The binder covered a mostly helical surface of the DUF4219 domain-containing protein from Chlorella variabilis, where aromatic and aliphatic side chains lie among polar and charged ones. It was a 94-residue minibinder that made most of its starting contacts through helix 4, with others from helices 1 and 5 and from loops. All structures and effects on binding were computed, and none was measured.

Target sequence: MTTDGTSGISVERLDWNNYPAWAANMKFFLTTKKCWHMVIHTEPAANAEDRKADELALSYIGLCVKPVHQPTILRCTTSNQAWTTLQETFAAKTFARKLQLRRDLNSLKMC

Starting binder sequence: SNKELEEFLEVLRIFVDKLKRGEIPSDEEVEEIIKENESKLSEEAERIIRDFFKKNKGKDSEDLLFNLFGLMAMIDYLKKGEISFEDVEVMLQE

Structure prediction before any mutation:
């Protein structure tokens, strides 16, 4: 069980094989921390309170990925940027894996 | 051509920007964006955009955005010559 500064709530750290479950759990987690609204906010934070919520969301995302993914998060300045960068990265990997499986199945087809 | 596929990706970025904000385009908004950008879109690209939103109807903005990034990855493979438009259509329906 991985705890990242929450009151008993844990989110498995993001790795190559768990993105859908991670994303769903992270959304619930960030909602309970009252900062999910900044993850889906594309404009610069309008006030100090929203800026703090954004920094908190970005920090939580960074704490909930395995070290191999942390450099990606550390280059981001907003939680929206971090979230959408992870989405894009893992969507591309999901497609690449799907394409490879189709090619492997076609090569094994003996009918 | 690669230029046509780059323009197609530019149009897909319009949808990316909306979905990042949590805005899910209606069927009417999808058609409006296609029409506004028809000079950048082949017939195949227009069909793919329509099929994408038809397949993904009812999904929330995060799921739509994830799947749209998947489509953009397919287009990158198209640019490399590794798959065809037919492959994109087939895989989109999965």
């Amino acid at each position: 069980m991985t705890t990242d500064g929450t009151s008993g709530i844990s989110v498995e750290r993001l790795d190559w094989n768990n993105y859908p479950a991670w994303a769903a759990n992270m959304k619930f987690f960030l909602t309970t921390k009252k900062c999910w609204h900044m993850v889906i906010h594309t404009e610069p934070a309008a006030n100090a309170e929203d800026r703090k919520a954004d920094e908190l969301a970005l920090s939580y995302i960074g704490l909930c990925v395995k070290p191999v993914h942390q450099p990606t998060i550390l280059r981001c300045t907003t939680s929206n940027q971090a979230w959408t960068t992870l989405q894009e990265t893992f969507a591309a990997k999901t497609f690449a894996r799907k394409l490879q499986l189709r090619r492997d199945l076609n090569s094994l087809k003996m009918c | 051509s690669n230029k046509e596929l780059e323009e197609f990706l530019e149009v897909l970025r319009i949808f990316v920007d909306k979905l990042k904000r949590g805005e899910i385009p209606s069927d009417e908004e999808v058609e409006e964006i296609i029409k506004e950008n028809e000079s950048k879109l082949s017939e195949e690209a227009e069909r793919i955009i329509r099929d994408f939103f038809k397949k993904n109807k009812g999904k929330d903005s995060e799921d739509l955005l994830f799947n749209l990034f998947g489509l953009m990855a397919m287009i990158d493979y198209l640019k490399k010559g590794e798959i065809s438009f037919e492959d994109v259509e087939v895989m989109l329906q999965e």

Each round mutated the baseline, meaning the best design up to that point. Target residues are identified as such, and all others belong to the binder.

Round 1 introduced Ala73Val in helix 4, where alanine lay against target Ala92 and Phe95. Predicted binding was much weaker. Valine touched only target Ala92, suggesting that a branched side chain fitted poorly where the two proteins came so close.

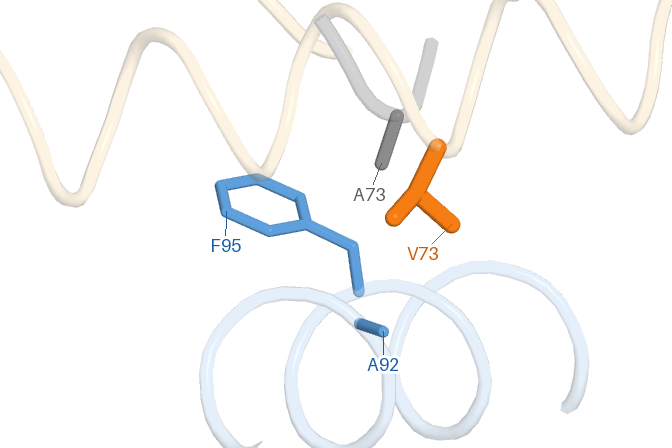
Ala73Val beside target Ala92 and Phe95, with the old side chain in gray, the new one in orange and target residues in blue. Only one of the repeated predictions is pictured each time, with dashes for its possible hydrogen bonds; the description keeps to bonds found in a majority of the models.

Round 2 tested Phe69Lys, replacing a helix 4 ring that rested on target Gln87 and Glu88. The mutation greatly weakened predicted binding. Lysine formed a hydrogen bond to target Gln87 and a salt bridge with target Glu88, and Glu62 gained hydrogen bonds, but Lys20 lost target Thr84 and Ala73 lost target Phe95. The new polar interactions apparently could not replace the ring's packing.

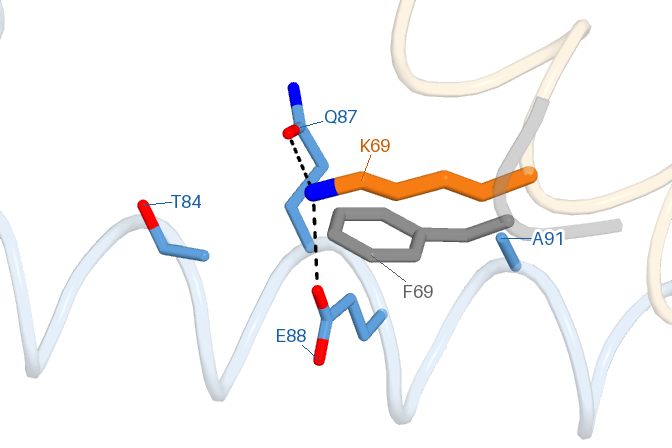
Phe69Lys with target Thr84, Gln87, Glu88 and Ala91.

In round 3, Ile83Val shortened a loop residue in contact with target Leu99. Predicted binding was essentially unchanged, and the baseline kept isoleucine. Valine still reached the same leucine, so the missing carbon probably contributed little.

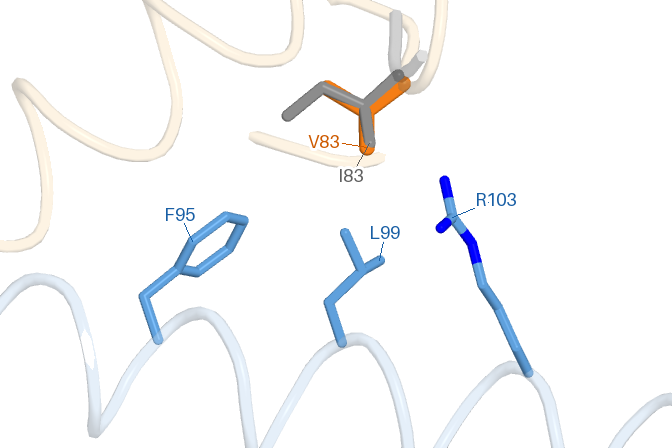
Ile83Val with target Phe95, Leu99 and Arg103.

Round 4 returned to the ring lying on target Gln87 and Glu88, with Phe69Arg. Binding was predicted to be weaker. Arginine lay against both residues, hydrogen-bonding to the first and forming a salt bridge with the second. Glu62 again gained hydrogen bonds, and Lys20 again lost target Thr84. The penalty was smaller than with lysine, perhaps because the flat guanidinium group partly imitated a ring.

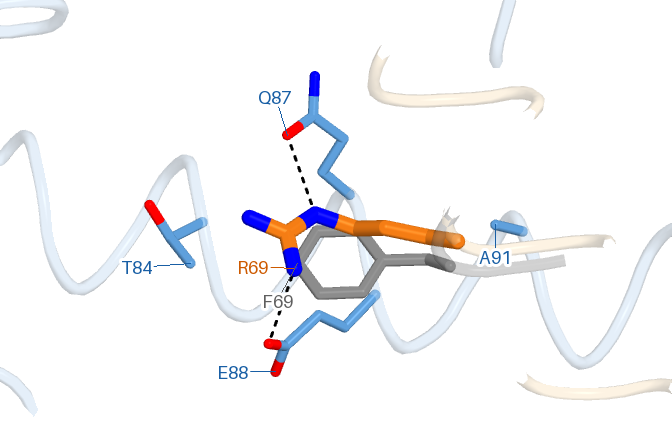
Phe69Arg near target Gln87 and Glu88.

Round 5 made Phe66Leu in helix 4, where phenylalanine contacted target Tyr19, Gln87, Phe90 and Ala91. Predicted binding stayed about level, and phenylalanine was retained. Leucine kept all those partners except target Tyr19, and seemed to supply enough hydrophobic surface without being aromatic.

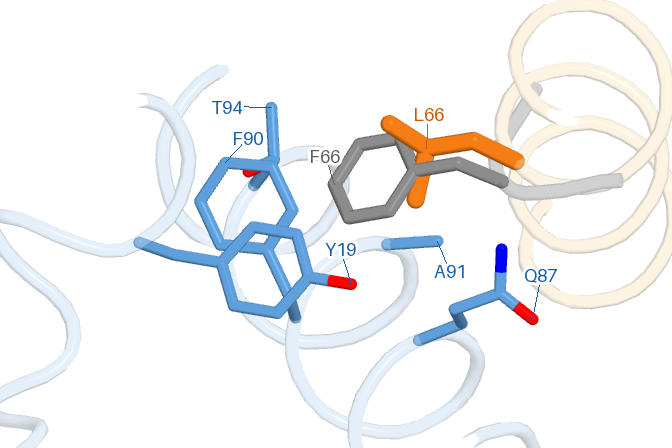
Phe66Leu among target Tyr19, Gln87, Phe90, Ala91 and Thr94.

In round 6, Met74Ala trimmed a helix 4 side chain that touched target Phe95. Predicted binding became stronger, and the mutation entered the baseline. Alanine preserved the contact, so the contacts alone did not explain the gain. A small, helix-favoring residue may have accommodated the target ring at less cost than flexible methionine.

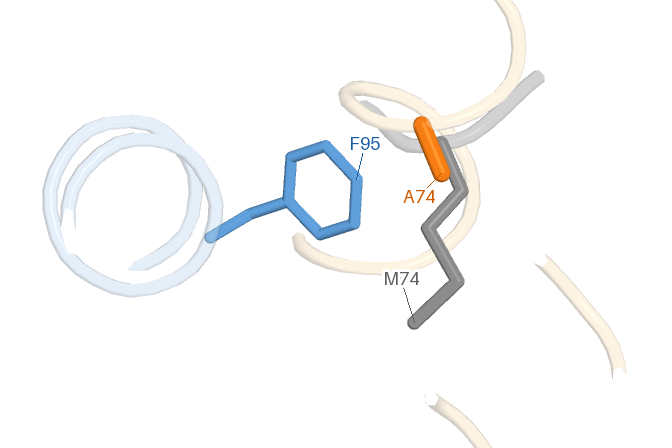
Met74Ala beside target Phe95.

Round 7 combined Phe66Leu + Ala73Glu + Ala74Leu. Phe66 had sat among target Tyr19, Gln87, Phe90 and Ala91, while both alanines touched target Phe95 and Ala73 also met target Ala92. Predicted binding was far weaker, and the binder could not be placed reliably. Since Phe66Leu alone had been tolerated, charge at 73 or bulk at 74 was the likelier cause, though neither was isolated.

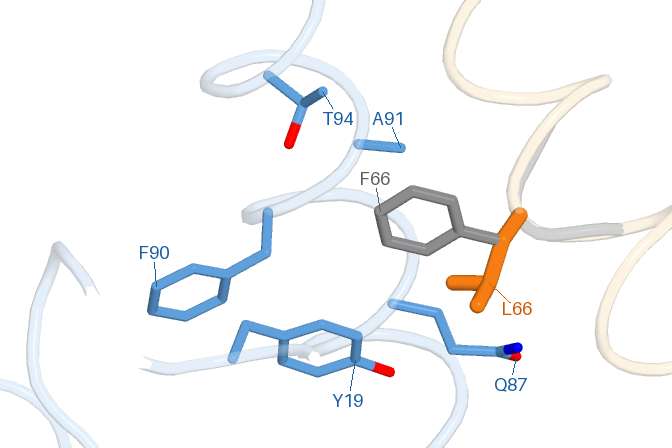
Phe66Leu in the round 7 variant, overlaid on the earlier design's pose, with target Tyr19, Gln87, Phe90 and Ala91.

Round 8 examined Ala74Asn at the alanine facing target Phe95. The result was much weaker predicted binding, with no dependable model of the complex. Both methionine and alanine had been accommodated here, so asparagine's polarity or its low helix propensity was a more plausible cause than size alone.

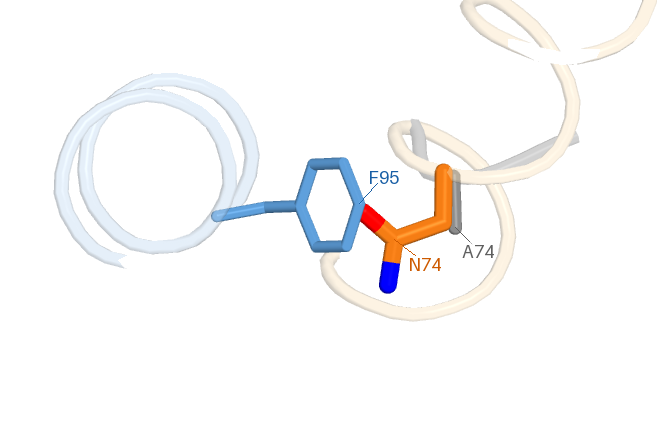
Ala74Asn superimposed on the earlier design's pose, beside target Phe95.

Round 9 tested Lys20Gln + Phe66His + Ala73Ser. Lys20, in helix 1, had touched target Thr84, Phe66 the cluster around target Phe90, and Ala73 target Ala92 and Phe95. Together the mutations weakened predicted binding. Gln20 contacted target Thr42 and hydrogen-bonded to target Thr84, but His66 kept only target Ala91 and Ser73 only target Ala92. Glu62 also lost its backbone hydrogen bond with target Gln87. Reduced nonpolar packing along helix 4 was a likely reason, although no single mutation could be blamed.

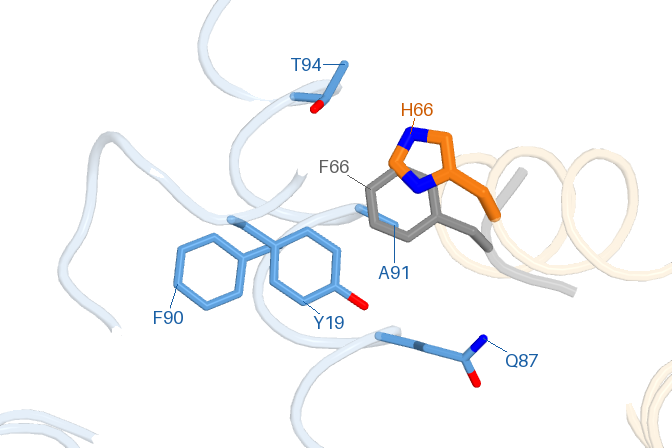
Phe66His with target Tyr19, Gln87, Phe90 and Ala91.

In round 10, Ile83Tyr replaced the loop isoleucine, which in this baseline touched target Phe95 and Leu99. Predicted binding weakened sharply. Tyrosine lay against target Leu99 and Arg103, while Tyr77 gained target Ala96 and Val90 gained target Arg102. Neither Tyr83 nor Ala73 reached target Phe95. The larger ring may have shifted this end of the interface into a poorer fit despite the added contacts.

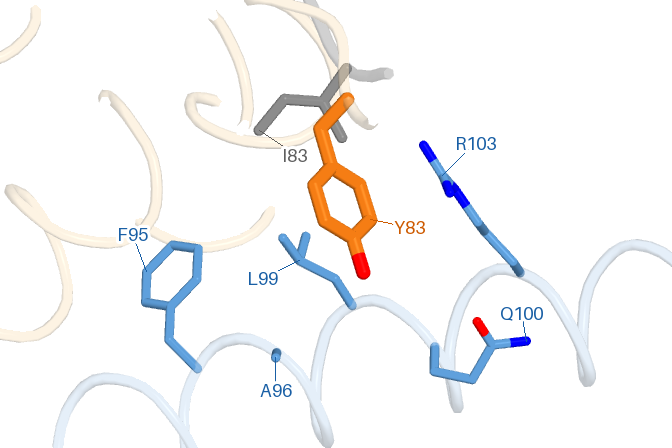
Ile83Tyr with target Phe95, Ala96, Leu99 and Arg103.

Round 11 introduced Phe69Tyr, adding a hydroxyl to the ring on target Gln87 and Glu88. This variant had stronger predicted binding and became the baseline. Tyrosine kept both partners, and Ala73 lost its contact with target Phe95, so no new contact accounted for the gain. The hydroxyl possibly suited the polar surroundings while the ring preserved the packing.

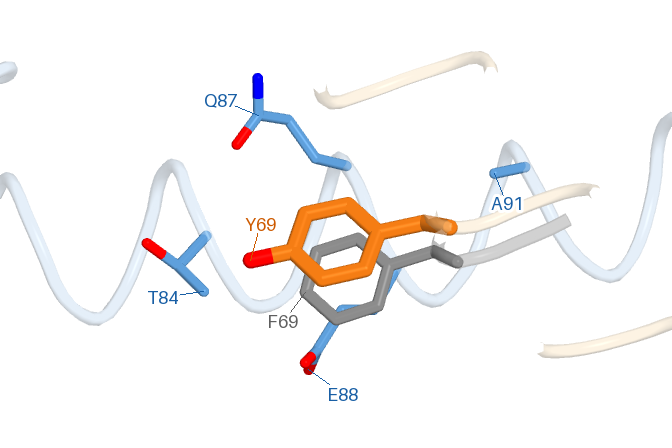
Phe69Tyr with target Thr84, Gln87, Glu88 and Ala91.

Round 12 applied Glu62Asn + Asp63Met + Leu65Gly in helix 4. Glu62 had hydrogen-bonded to target Trp83 and Gln87, Asp63 had no consistent partner, and Leu65 only grazed target Gln87. Predicted binding was stronger, and all three mutations were carried forward. Asn62 lay against target Trp83, hydrogen-bonded to it and made a backbone hydrogen bond with target Gln87. Met63 reached target Tyr19 and Pro20, while Gly65 remained marginal. Elsewhere, Lys20, Arg21 and Phe66 gained contacts with target Asn80, Thr42 and Thr94, respectively, and Ile83 lost target Phe95. Methionine's new nonpolar contacts may have helped, but its share could not be separated.

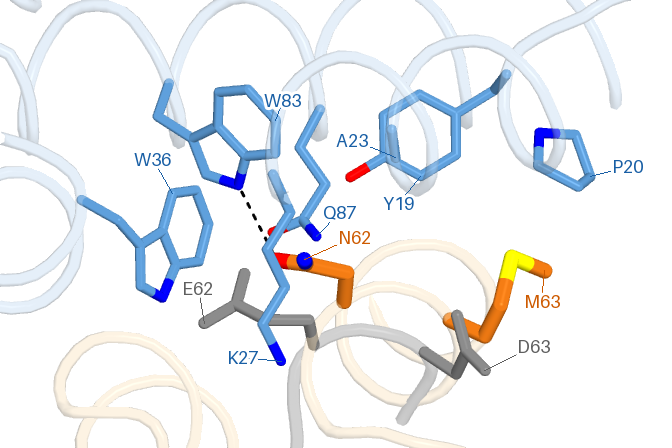
Glu62Asn + Asp63Met with target Tyr19, Pro20, Trp83 and Gln87.

In round 13, Glu82Met replaced a loop glutamate that formed a salt bridge with target Arg103. Weaker predicted binding followed. Methionine made a backbone hydrogen bond with that arginine, and Phe66 lost target Gln87. Removal of the charge pair was the simplest explanation.

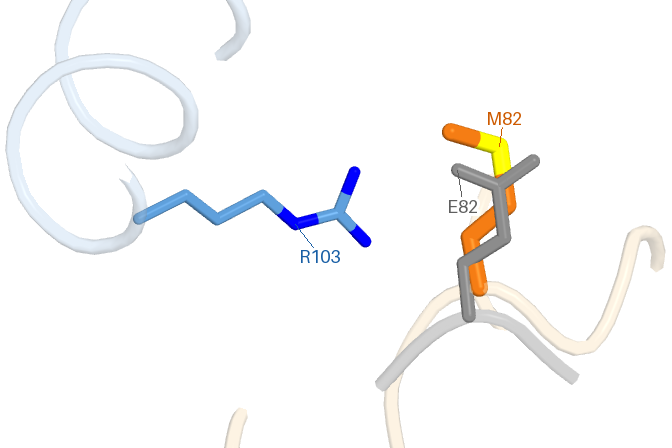
Glu82Met beside target Arg103.

Round 14 made Phe66Ser, removing a ring that now contacted target Tyr19, Gln87, Phe90, Ala91 and Thr94. Binding was predicted to be far weaker, and the binder's position was uncertain. Serine was probably too small and polar to fill this largely hydrophobic site.

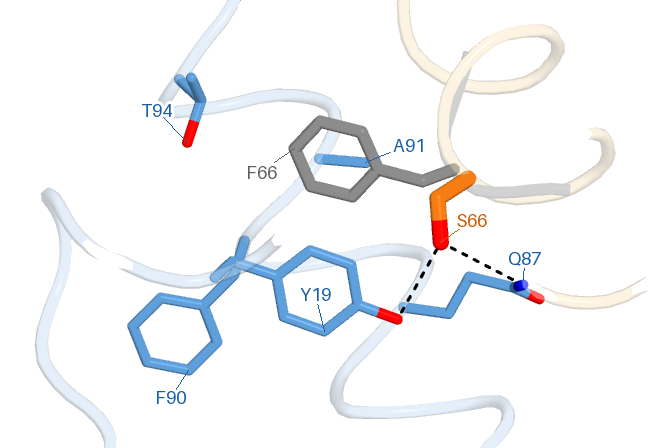
Phe66Ser among target Tyr19, Gln87, Phe90, Ala91 and Thr94.

Round 15 combined Arg21Glu + Phe66Glu + Tyr69Met. Arg21, in helix 1, had rested on target Thr42, Phe66 in the cluster around target Phe90, and Tyr69 on target Gln87 and Glu88. The combination gave much weaker predicted binding and no trustworthy arrangement of the two chains. Burying a carboxylate at 66 was a plausible cause, but the other mutations may also have contributed.

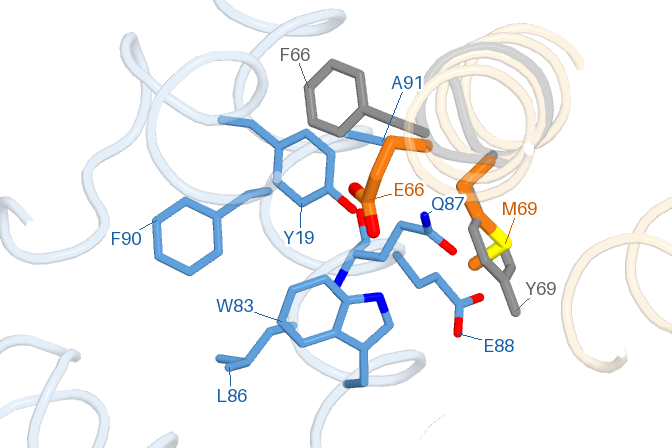
Phe66Glu + Tyr69Met overlaid on the earlier design's pose, with target Tyr19, Gln87, Glu88 and Phe90.

Round 16 tested Phe66Ile at the ring surrounded by target Tyr19, Gln87, Phe90, Ala91 and Thr94. Predicted binding was much weaker. Isoleucine did not reach target Gln87 or Thr94, and Met63 lost target Tyr19, although Asn62 gained a hydrogen bond to target Gln87. Leucine had been tolerated in an earlier baseline, which suggested that shape mattered alongside hydrophobicity and that branching next to the backbone fitted poorly.

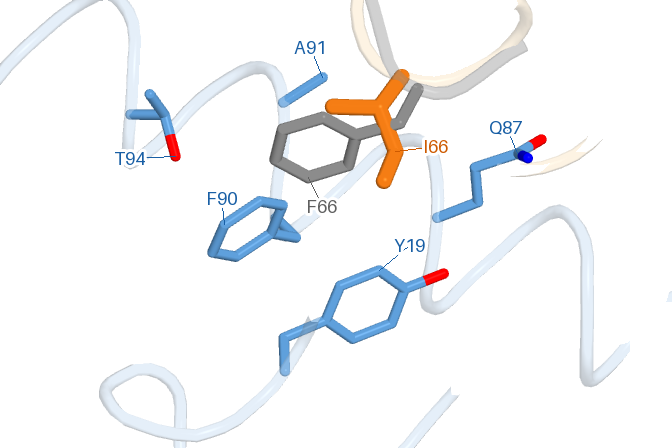
Phe66Ile with target Tyr19, Gln87, Phe90, Ala91 and Thr94.

The best design was the round 12 baseline, carrying Glu62Asn + Asp63Met + Leu65Gly + Phe69Tyr + Met74Ala. Its interface was modelled with confidence, and its predicted binding was much stronger than that of the starting design.

Final binder sequence: SNKELEEFLEVLRIFVDKLKRGEIPSDEEVEEIIKENESKLSEEAERIIRDFFKKNKGKDSNMLGFNLYGLMAAIDYLKKGEISFEDVEVMLQE

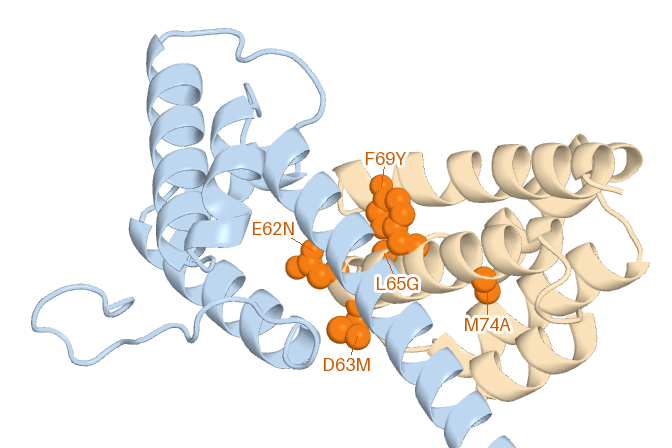
The final complex, with the target in pale blue, the binder in pale orange and side chains that differ from the start as orange spheres.

Overall, the predictions favored an interface carried by closely fitted side chains on helix 4. Position 66 called for a large hydrophobic residue against target Phe90 and Ala91, with phenylalanine retained and leucine comparable when tested. Position 69 favored an aromatic ring, preferably tyrosine, over target Gln87 and Glu88. Alanine did best at 73 and 74, opposite the target's Ala92 and Phe95 patch. Asn62 by target Trp83 and Met63 by target Tyr19 and Pro20 were supported only as a set with Gly65.

Beyond that helix, the predictions favored glutamate at 82 for target Arg103 and isoleucine or valine at 83 for target Leu99. Tyr77 and Met91 also covered target Phe95 and Leu99 but were never varied. The substitutions to avoid, as predicted, were small polar or β-branched residues at 66, positive charges at 69 even when they formed a salt bridge, valine at 73, asparagine at 74, loss of the charge at 82 and a bulky ring at 83.